Designing a nanobody against a GH16 domain-containing protein

The target, a GH16 domain-containing protein from Actinomycetota: MATATIHDDFDGGELDPTSWVDHYLPQWTTPERSAARYDWPSDGIRLRIDADQPGWREADGPMRVSNLQTGTFSGPADSTRGTHRHRLDGLRVVTPQPTRRLWTPTAGEVTVRVSASADPTVMVGIWLVGFEASGPEDSGELCIAELFGDKVGASTSIVRVGIKAHHDPRLVDEIRDIPLAIDATQPHSYGVRWSSDVTEFSVDGVVVMTSGQRVSYEQQLMIDLFEFPSSSVRAPANYPKSARIHSVRATSAT

The starting nanobody, numbered sequentially rather than by an antibody scheme: EVQLVESGGGLVQAGGSLGLSCSASGLDFEFYIMGWYRQAPGKQREFVARINVVGETDYADTVKGRFTISRDNAKNTVYLQMNSLKPEDTAVYYCSSDLGFRLEYWGQGTLVTVSS

Backbone model:
């Protein structure tokens, strides 16, 4: 289905392969290191970091990721072309990926309903990242939400939103940390609408940031749970670390 | 509070050498990719060198063979040894730290001036 829409409540007990790749940027590392860990509670999909999960790349230390994304692209092994090459001098293709455009529009609207984690070592990310198949400068990111566990609380949660230029010289970083009177560990909706004229970021249907900067090239959706290294002991009793994705609604403006 | 403090900048003659260091506090240093960037007057900040958590290094083409980055995790310190300096190496040099693409910290910078 090469349609302009994702409507996924994660209620079928398995991922829809026409919408989702369950690896984090698999071209840059091995399949074992990029594979997501997840299971199926009654209210959606639960992304996990397990105690035995490998780090994403040895060069990045013990950082671990469980991710869903709506496309893949890379050049051949050992080349430097691939989606979200966020370290120009550190990323070469390990596992070549075919070009897969499951949902990669140039404009549209996304809403993701998520329950984040208050674990201080983790972050839930919801991003649109430049697909880069047409060129490495098409790398700009719309950060729909970054929810850091040490910034999430019962009365107030900080939601990071905005635009990251990465390697797009036409953009400038425009990132906001927005304190909201919400408990982000409970279900909330995080969204973006972007067009040739305006980009609007929203939480629970309320616009929290507007930008006149434009991202006018293919973007892929990524929803992830990151665990960052820390000096805290990584005791097995602290695992799994998790977050829940309850639903995704995504439409392209063809 | 994370702090990165550079030192070792100064005035040096072309062809000379200078060593920079950056002390880090408030972070678990061994888990961070550490780097050096520089900014010449009127120019954008540019990448110079990086060292990852397993000690692998990478350099901008303009400094390869002349500059060496190293780290001492016991001292929470990253170093930049700059040899065969040229006037175009004149810049403010910034220490950086990076934990997995989403957490970045920067120092205040140290000025290096290379006179001809």
């Amino acid at each position: 289905m090469a349609t302009a829409t994702i409507h996924d409540d994660f209620d079928g007990g398995e991922l829809d392969p026409t919408s989702w790749v369950d690896h984090y940027l698999p071209q840059w590392t091995t399949p074992e290191r990029s594979a997501a860990r997840y299971d199926w509670p009654s209210d959606g999909i639960r992304l996990r970091i397990d105690a035995d999960q490998p780090g994403w790349r040895e060069a990045d230390g013990p950082m671990r990721v469980s991710n869903l994304q709506t496309g893949t692209f890379s050049g051949p092994a050992d080349s430097t072309r691939g989606t979200h090459r966020h370290r120009l001098d550190g990323l070469r293709v390990v596992t070549p990926q075919p070009t897969r455009r499951l949902w990669t529009p140039t404009a549209g609207e996304v809403t993701v309903r998520v329950s984040a984690s208050a674990d201080p070592t983790v972050m839930v990310g919801i991003w649109l990242v430049g697909f880069e198949a047409s060129g490495p400068e098409d790398s700009g990111e719309l950060c729909i939400a970054e929810l850091f566990g040490d910034k999430v609380g019962a009365s107030t949660s900080i939601v990071r939103v905005g635009i990251k230029a990465h390697h797009d010289p036409r953009l400038v970083d425009e990132i906001r940390d927005i304190p909201l009177a919400i408990d982000a560990t409970q279900p909330h909706s995080y969204g973006v609408r972007w067009s040739s004229d305006v980009t609007e970021f929203s939480v629970d249907g309320v616009v929290v940031m507007t930008s006149g900067q434009r991202v006018s090239y293919e973007q892929q959706l990524m929803i992830d749970l990151f665990e960052f290294p820390s000096s805290s002991v990584r005791a097995p009793a602290n695992y799994p670390k998790s977050a829940r994705i309850h639903s995704v609604r995504a439409t392209s403006a063809t | 509070e994370v702090q990165l403090v550079e030192s070792g900048g100064g005035l040096v003659q072309a062809g000379g050498s200078l060593g920079l260091s950056c002390s880090a506090s408030g972070l678990d240093f061994e888990f961070y990719i550490m780097g050096w960037y520089r900014q010449a007057p009127g120019k954008q900040r540019e990448f110079v060198a990086r060292i990852n958590v397993v000690g692998e290094t990478d350099y901008a083409d303009t400094v390869k063979g002349r500059f060496t980055i190293s780290r001492d995790n016991a001292k929470n310190t990253v170093y930049l040894q700059m040899n065969s300096l040229k006037p175009e190496d004149t810049a403010v040099y910034y220490c950086s730290s990076d934990l997995g693409f989403r957490l970045e910290y920067w120092g205040q910078g140290t000025l290096v001036t290379v006179s001809s």

All structures and binding effects here are computed, not measured.

1. Problem: Would Phe101Tyr with Arg102Asn, both in CDR3, strengthen the binder's grip? Solution: No, the predicted grip weakens, and no reliable pose emerges. In the starting design, which remains the incumbent, Phe101 packs against target residues including His86 and Phe226, while Arg102 forms salt bridges with target Glu141 and Glu146. Neutral asparagine cannot form these, though either change could be responsible.

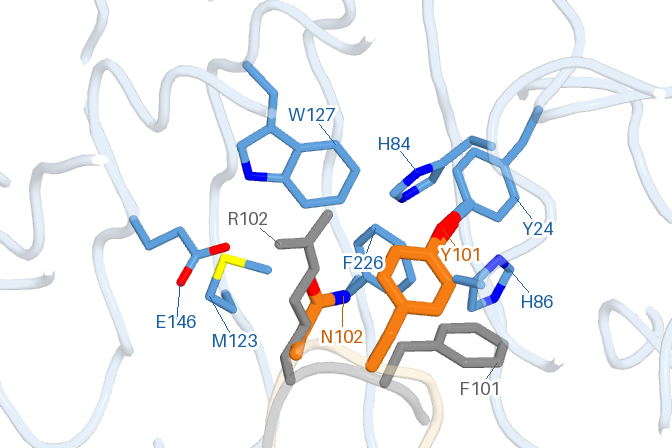
Phe101Tyr and Arg102Asn near target His86, Trp127 and Glu146, with old side chains gray, new ones orange and target residues blue. Only one of the repeated predictions is pictured each time, with dashes for its possible hydrogen bonds; the text counts only contacts that most of the models share.

2. Problem: Does Leu99Trp in CDR3 reduce affinity? Solution: Yes, predicted affinity falls. Leucine rests against target Phe228 and Pro229, whereas the tryptophan variant cannot be placed with confidence. The larger ring may not fit there.

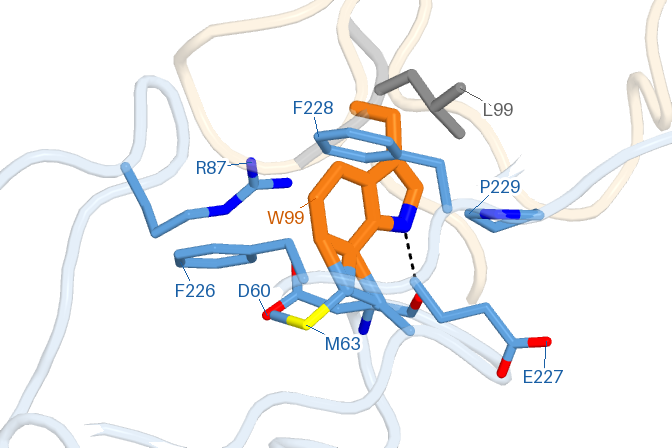
Leu99Trp beside target Phe226, Phe228 and Pro229.

3. Problem: Compared with the incumbent, do Val54Lys in CDR2 and Arg102Lys improve binding? Solution: No, modelled binding is on a par, and neither is kept. Lys54 adds a salt bridge to valine's contact with target Glu58. Lys102 preserves both of arginine's salt bridges and adds packing on target Phe226 and Phe228. The tie could conceal opposing effects.

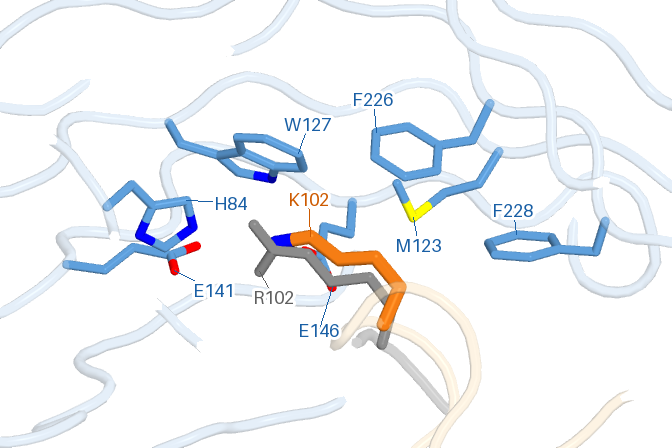
Arg102Lys among target Trp127, Glu141, Glu146 and Phe226.

4. Problem: How does Val54Leu with Glu104Gln look for binding? Solution: Promising: predicted binding improves, and the pair enters the incumbent. Leucine's longer nonpolar chain reaches target Ala59 as well as Glu58, and binder Arg102 gains contact with target Phe226. Position 104 has no lasting target contact before or after, but its share in the gain is unknown.

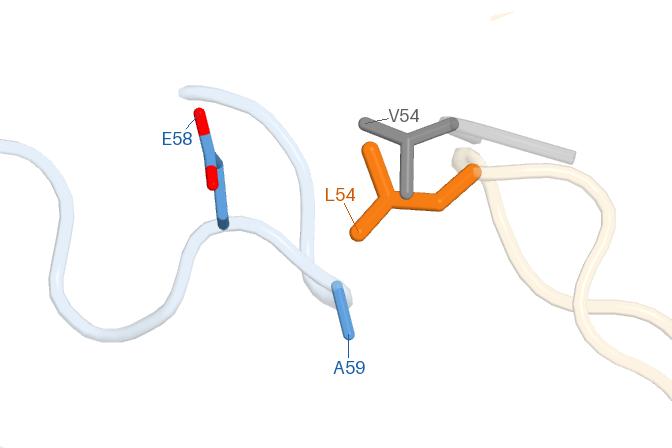
Val54Leu beside target Glu58 and Ala59.

5. Problem: How does binding shift, if at all, with Leu54Phe? Solution: The prediction shifts sharply downward, with no dependable pose. The target loop at Glu58 and Ala59 accommodates valine, lysine and leucine, so a broad, rigid ring is probably the wrong shape.

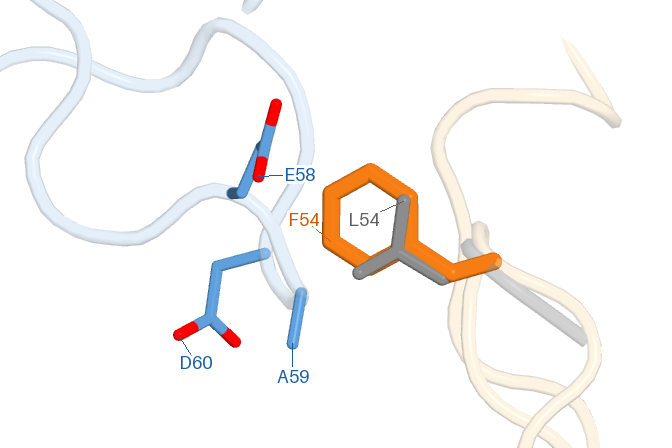
Leu54Phe laid onto the earlier design's pose, beside target Glu58, Ala59 and Asp60.

6. Problem: Would Arg102Lys alone strengthen the grip? Solution: No, it is expected to weaken it. Lysine keeps both salt bridges but loses the incumbent's hydrogen bond to target His84 and its packing on Met123, Phe226 and Phe228, retaining only that on Trp127. Charge alone seems insufficient: arginine's flat guanidinium group offers more hydrogen bonding and more surface.

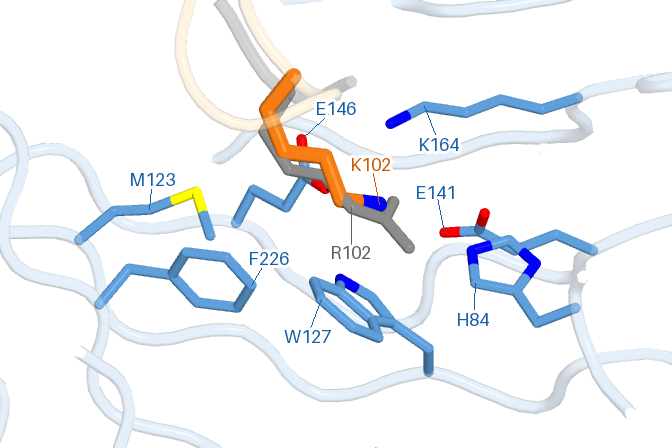
Arg102Lys among target His84, Trp127, Glu141 and Glu146.

7. Problem: Does Phe31Leu in CDR1, together with Arg102Tyr, reduce affinity? Solution: Yes, computed affinity drops steeply, and the pose becomes uncertain. Phe31 covers target Pro62, Pro229 and Ser230 in the incumbent. Leucine offers less surface, and tyrosine lacks the charge to pair with the target's glutamates; either could contribute.

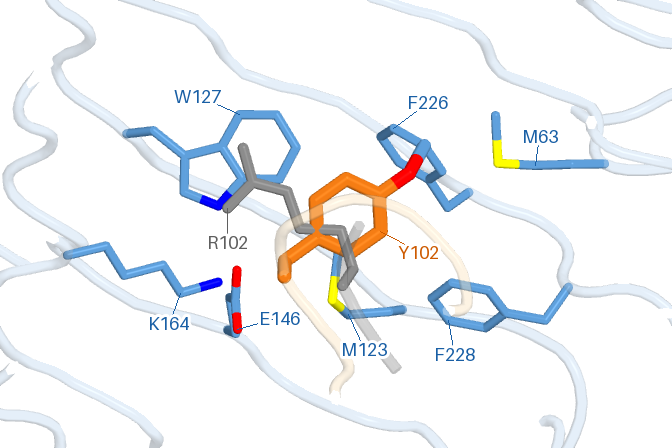
Arg102Tyr near target Met123, Trp127, Glu146 and Phe228.

8. Problem: Do Asp28Glu and Phe31Trp, both in CDR1, improve on the incumbent? Solution: No, predicted binding is about level, so the incumbent stands. Glu28 keeps aspartate's hydrogen bond to the backbone of target Ser231 and also packs against that residue. Trp31 covers the same target residues as phenylalanine, suggesting room for a larger ring but little reward.

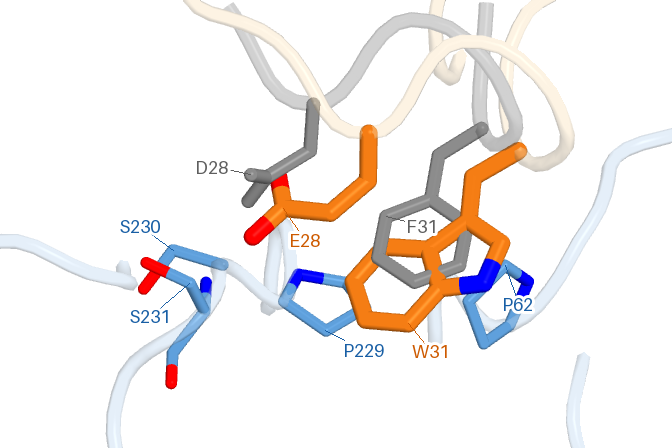
Phe31Trp and Asp28Glu beside target Pro62, Pro229, Ser230 and Ser231.

9. Problem: How does Phe31Val with Gly100Trp in CDR3 look? Solution: Poor; modelled binding deteriorates. Where glycine only grazes the target, tryptophan packs widely, including against target Tyr24, Trp56, His86 and Phe226. However, Val31 trades target Pro62 for Ser231, and binder Arg102 loses its hydrogen bond to target His84. Added packing need not offset disturbance elsewhere.

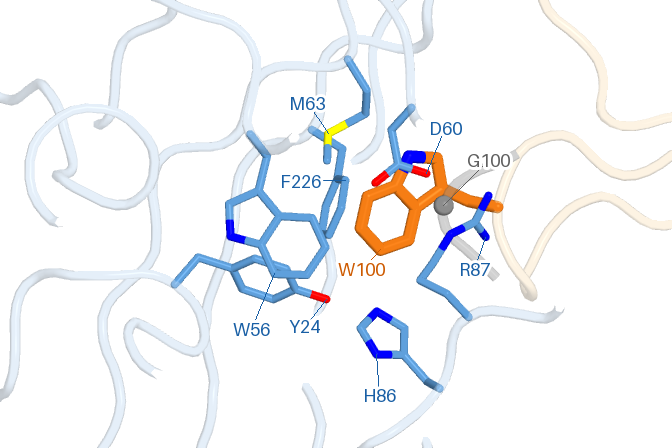
Gly100Trp among target Tyr24, Trp56, His86 and Phe226.

10. Problem: Which way does binding move with Gly55Asp in CDR2 and Phe101Gly? Solution: It is predicted to move upward, and both changes carry forward. Position 55 makes no steady contact either way. Phe101, by now lying against target His86 and His166, gives way to a glycine that just brushes His86. In CDR2, Arg50 gains packing on target Arg87 but loses its salt bridge to target Asp89, and Asn52 meets target Ala59. These contacts do not clearly explain the gain.

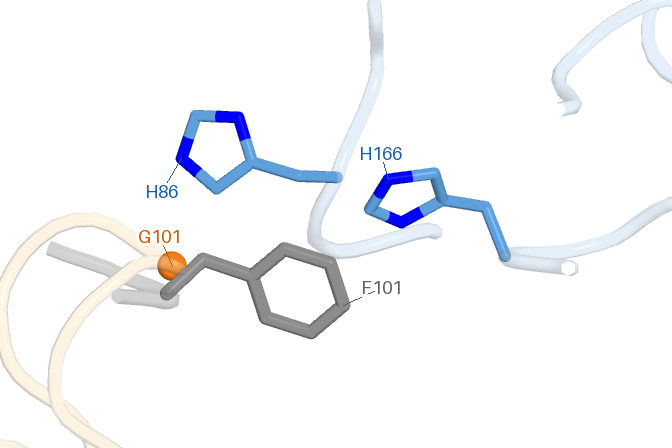
Phe101Gly near target His86 and His166.

11. Problem: Would Ile33Pro in CDR1 strengthen the grip? Solution: Yes, the computed grip strengthens, giving a new incumbent. Proline gives up isoleucine's packing on target Arg87, and binder Asp98 loses its salt bridge to that residue. However, binder Tyr32 now packs on target Pro229 and hydrogen-bonds to its backbone, while binder Arg50 regains its bridge to target Asp89. Proline restricts the backbone, so it may help by shaping the loop.

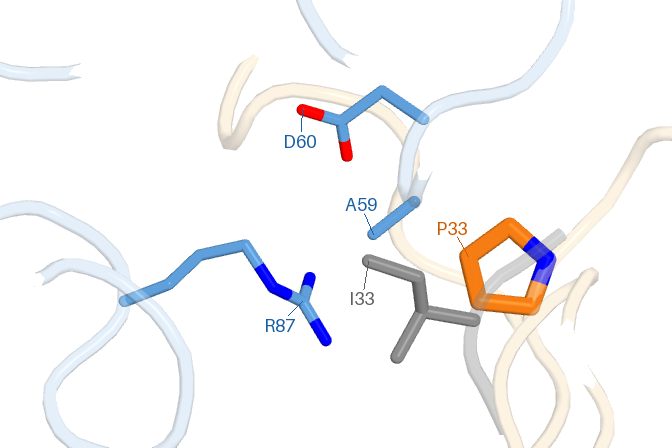
Ile33Pro near target Ala59, Asp60 and Arg87.

12. Problem: Does Phe31Tyr with Arg102Lys reduce affinity? Solution: Yes, the predicted loss is large. Tyr31 keeps phenylalanine's contacts with target Pro62 and Pro229, but binder Tyr32 loses its hydrogen bond. Lys102 retains its packing yet loses the links to target His84, Glu141 and Glu146. That echoes the cost in round 6, although tyrosine may add to it.

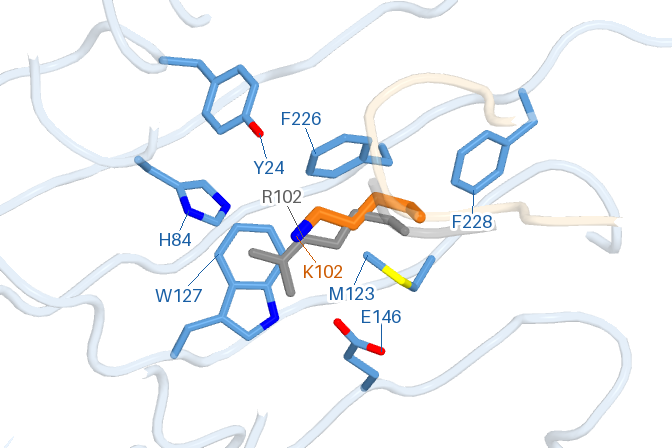
Arg102Lys near target His84, Trp127 and Glu146.

13. Problem: Against the incumbent, do Asp28Pro and Leu103Val in CDR3 improve binding? Solution: No, expected binding is much the same, and neither is adopted. Position 28 slides from target Ser230 and Ser231 to Pro229 and Ser230, while valine meets target Phe228 as leucine does. Both sites appear to tolerate these compact nonpolar residues.

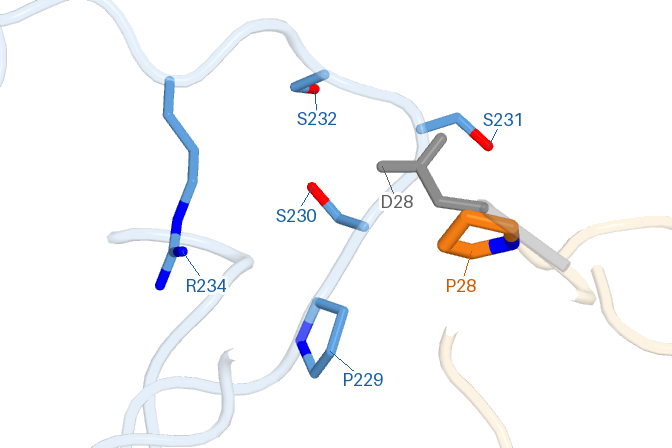
Asp28Pro beside target Pro229, Ser230, Ser231 and Arg234.

14. Problem: How does Phe31Leu with Arg102Leu look? Solution: Very poor; predicted binding deteriorates greatly. Leu31 still covers target Pro62 and Pro229 and adds Ser230, though binder Tyr32 loses its hydrogen bond. Leu102 keeps arginine's packing partners but cannot bond to target His84 or either glutamate. Those lost polar links are the likelier cause, but the pairing prevents certainty.

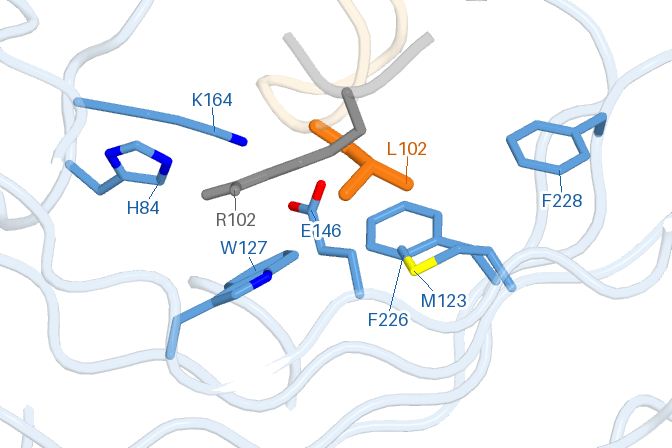
Arg102Leu among target His84, Met123, Trp127 and Glu146.

15. Problem: How does binding shift with Asp28Ser and Val53Thr in CDR2? Solution: It shifts downward in the prediction. Ser28 replaces packing on target Ser230 and Ser231 with hydrogen bonds to their backbone. Thr53 trades packing on target Ala59 for Gly61 and bonds to the backbone of target Glu58, Ala59 and Gly61. The contacts leave the decline unexplained, though new hydrogen bonds must repay the cost of shedding water.

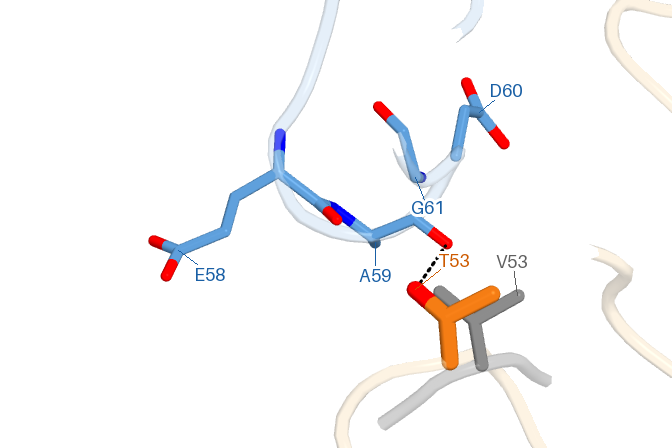
Val53Thr beside target Glu58, Ala59 and Gly61.

16. Problem: Would Tyr32Ser with Arg50Ile strengthen the grip? Solution: Yes, a stronger grip is predicted, and both are kept. Ser32 gives up tyrosine's contacts with target Pro229. Ile50 loses the salt bridge to target Asp89, but removes a positive charge near target Arg87 and packs on target Leu88. Binder Phe47 joins it there, and binder Asn52 hydrogen-bonds to target Asp89. Less repulsion and a nonpolar cluster plausibly help, though neither change is tested alone.

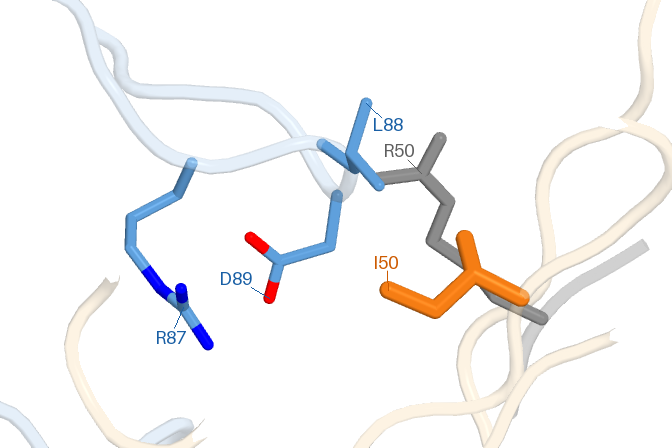
Arg50Ile beside target Arg87, Leu88 and Asp89.

The best design overall combines Tyr32Ser, Ile33Pro, Arg50Ile, Val54Leu, Gly55Asp, Phe101Gly and Glu104Gln. It has a confidently modelled interface and is predicted to bind far better than the start.

Its sequence: EVQLVESGGGLVQAGGSLGLSCSASGLDFEFSPMGWYRQAPGKQREFVAIINVLDETDYADTVKGRFTISRDNAKNTVYLQMNSLKPEDTAVYYCSSDLGGRLQYWGQGTLVTVSS

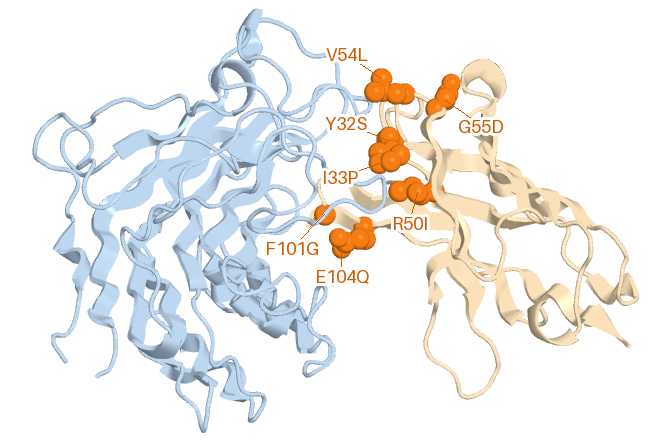
The final complex, with the target pale blue, the binder pale orange and side chains that differ from the start as orange spheres.

Above all, the predictions favor arginine at binder position 102. It pairs with target Glu141 and Glu146, hydrogen-bonds to His84 and packs against Met123, Trp127, Phe226 and Phe228. Around it, they favor moderate aliphatic side chains at 99 and 103 against target Phe228, with Asp98 bridging to target Arg87.

In CDR2, the favored design sets aliphatic Val53 and Leu54 against the target loop at Glu58 and Ala59. Ile50 and framework Phe47 cover target Leu88, and polar Asn52 meets target Asp89. In CDR1, it keeps Phe31 on target Pro62 and Asp28, a fairly tolerant position, paired with target Arg234. Proline at 33 seems to help indirectly.

The predictions argue against replacing Arg102 and against large rings at 54 or 99. More tentatively, since these changes come only in pairs, they disfavor bulk at 100, a nonaromatic residue at 31 and a positive charge at 50.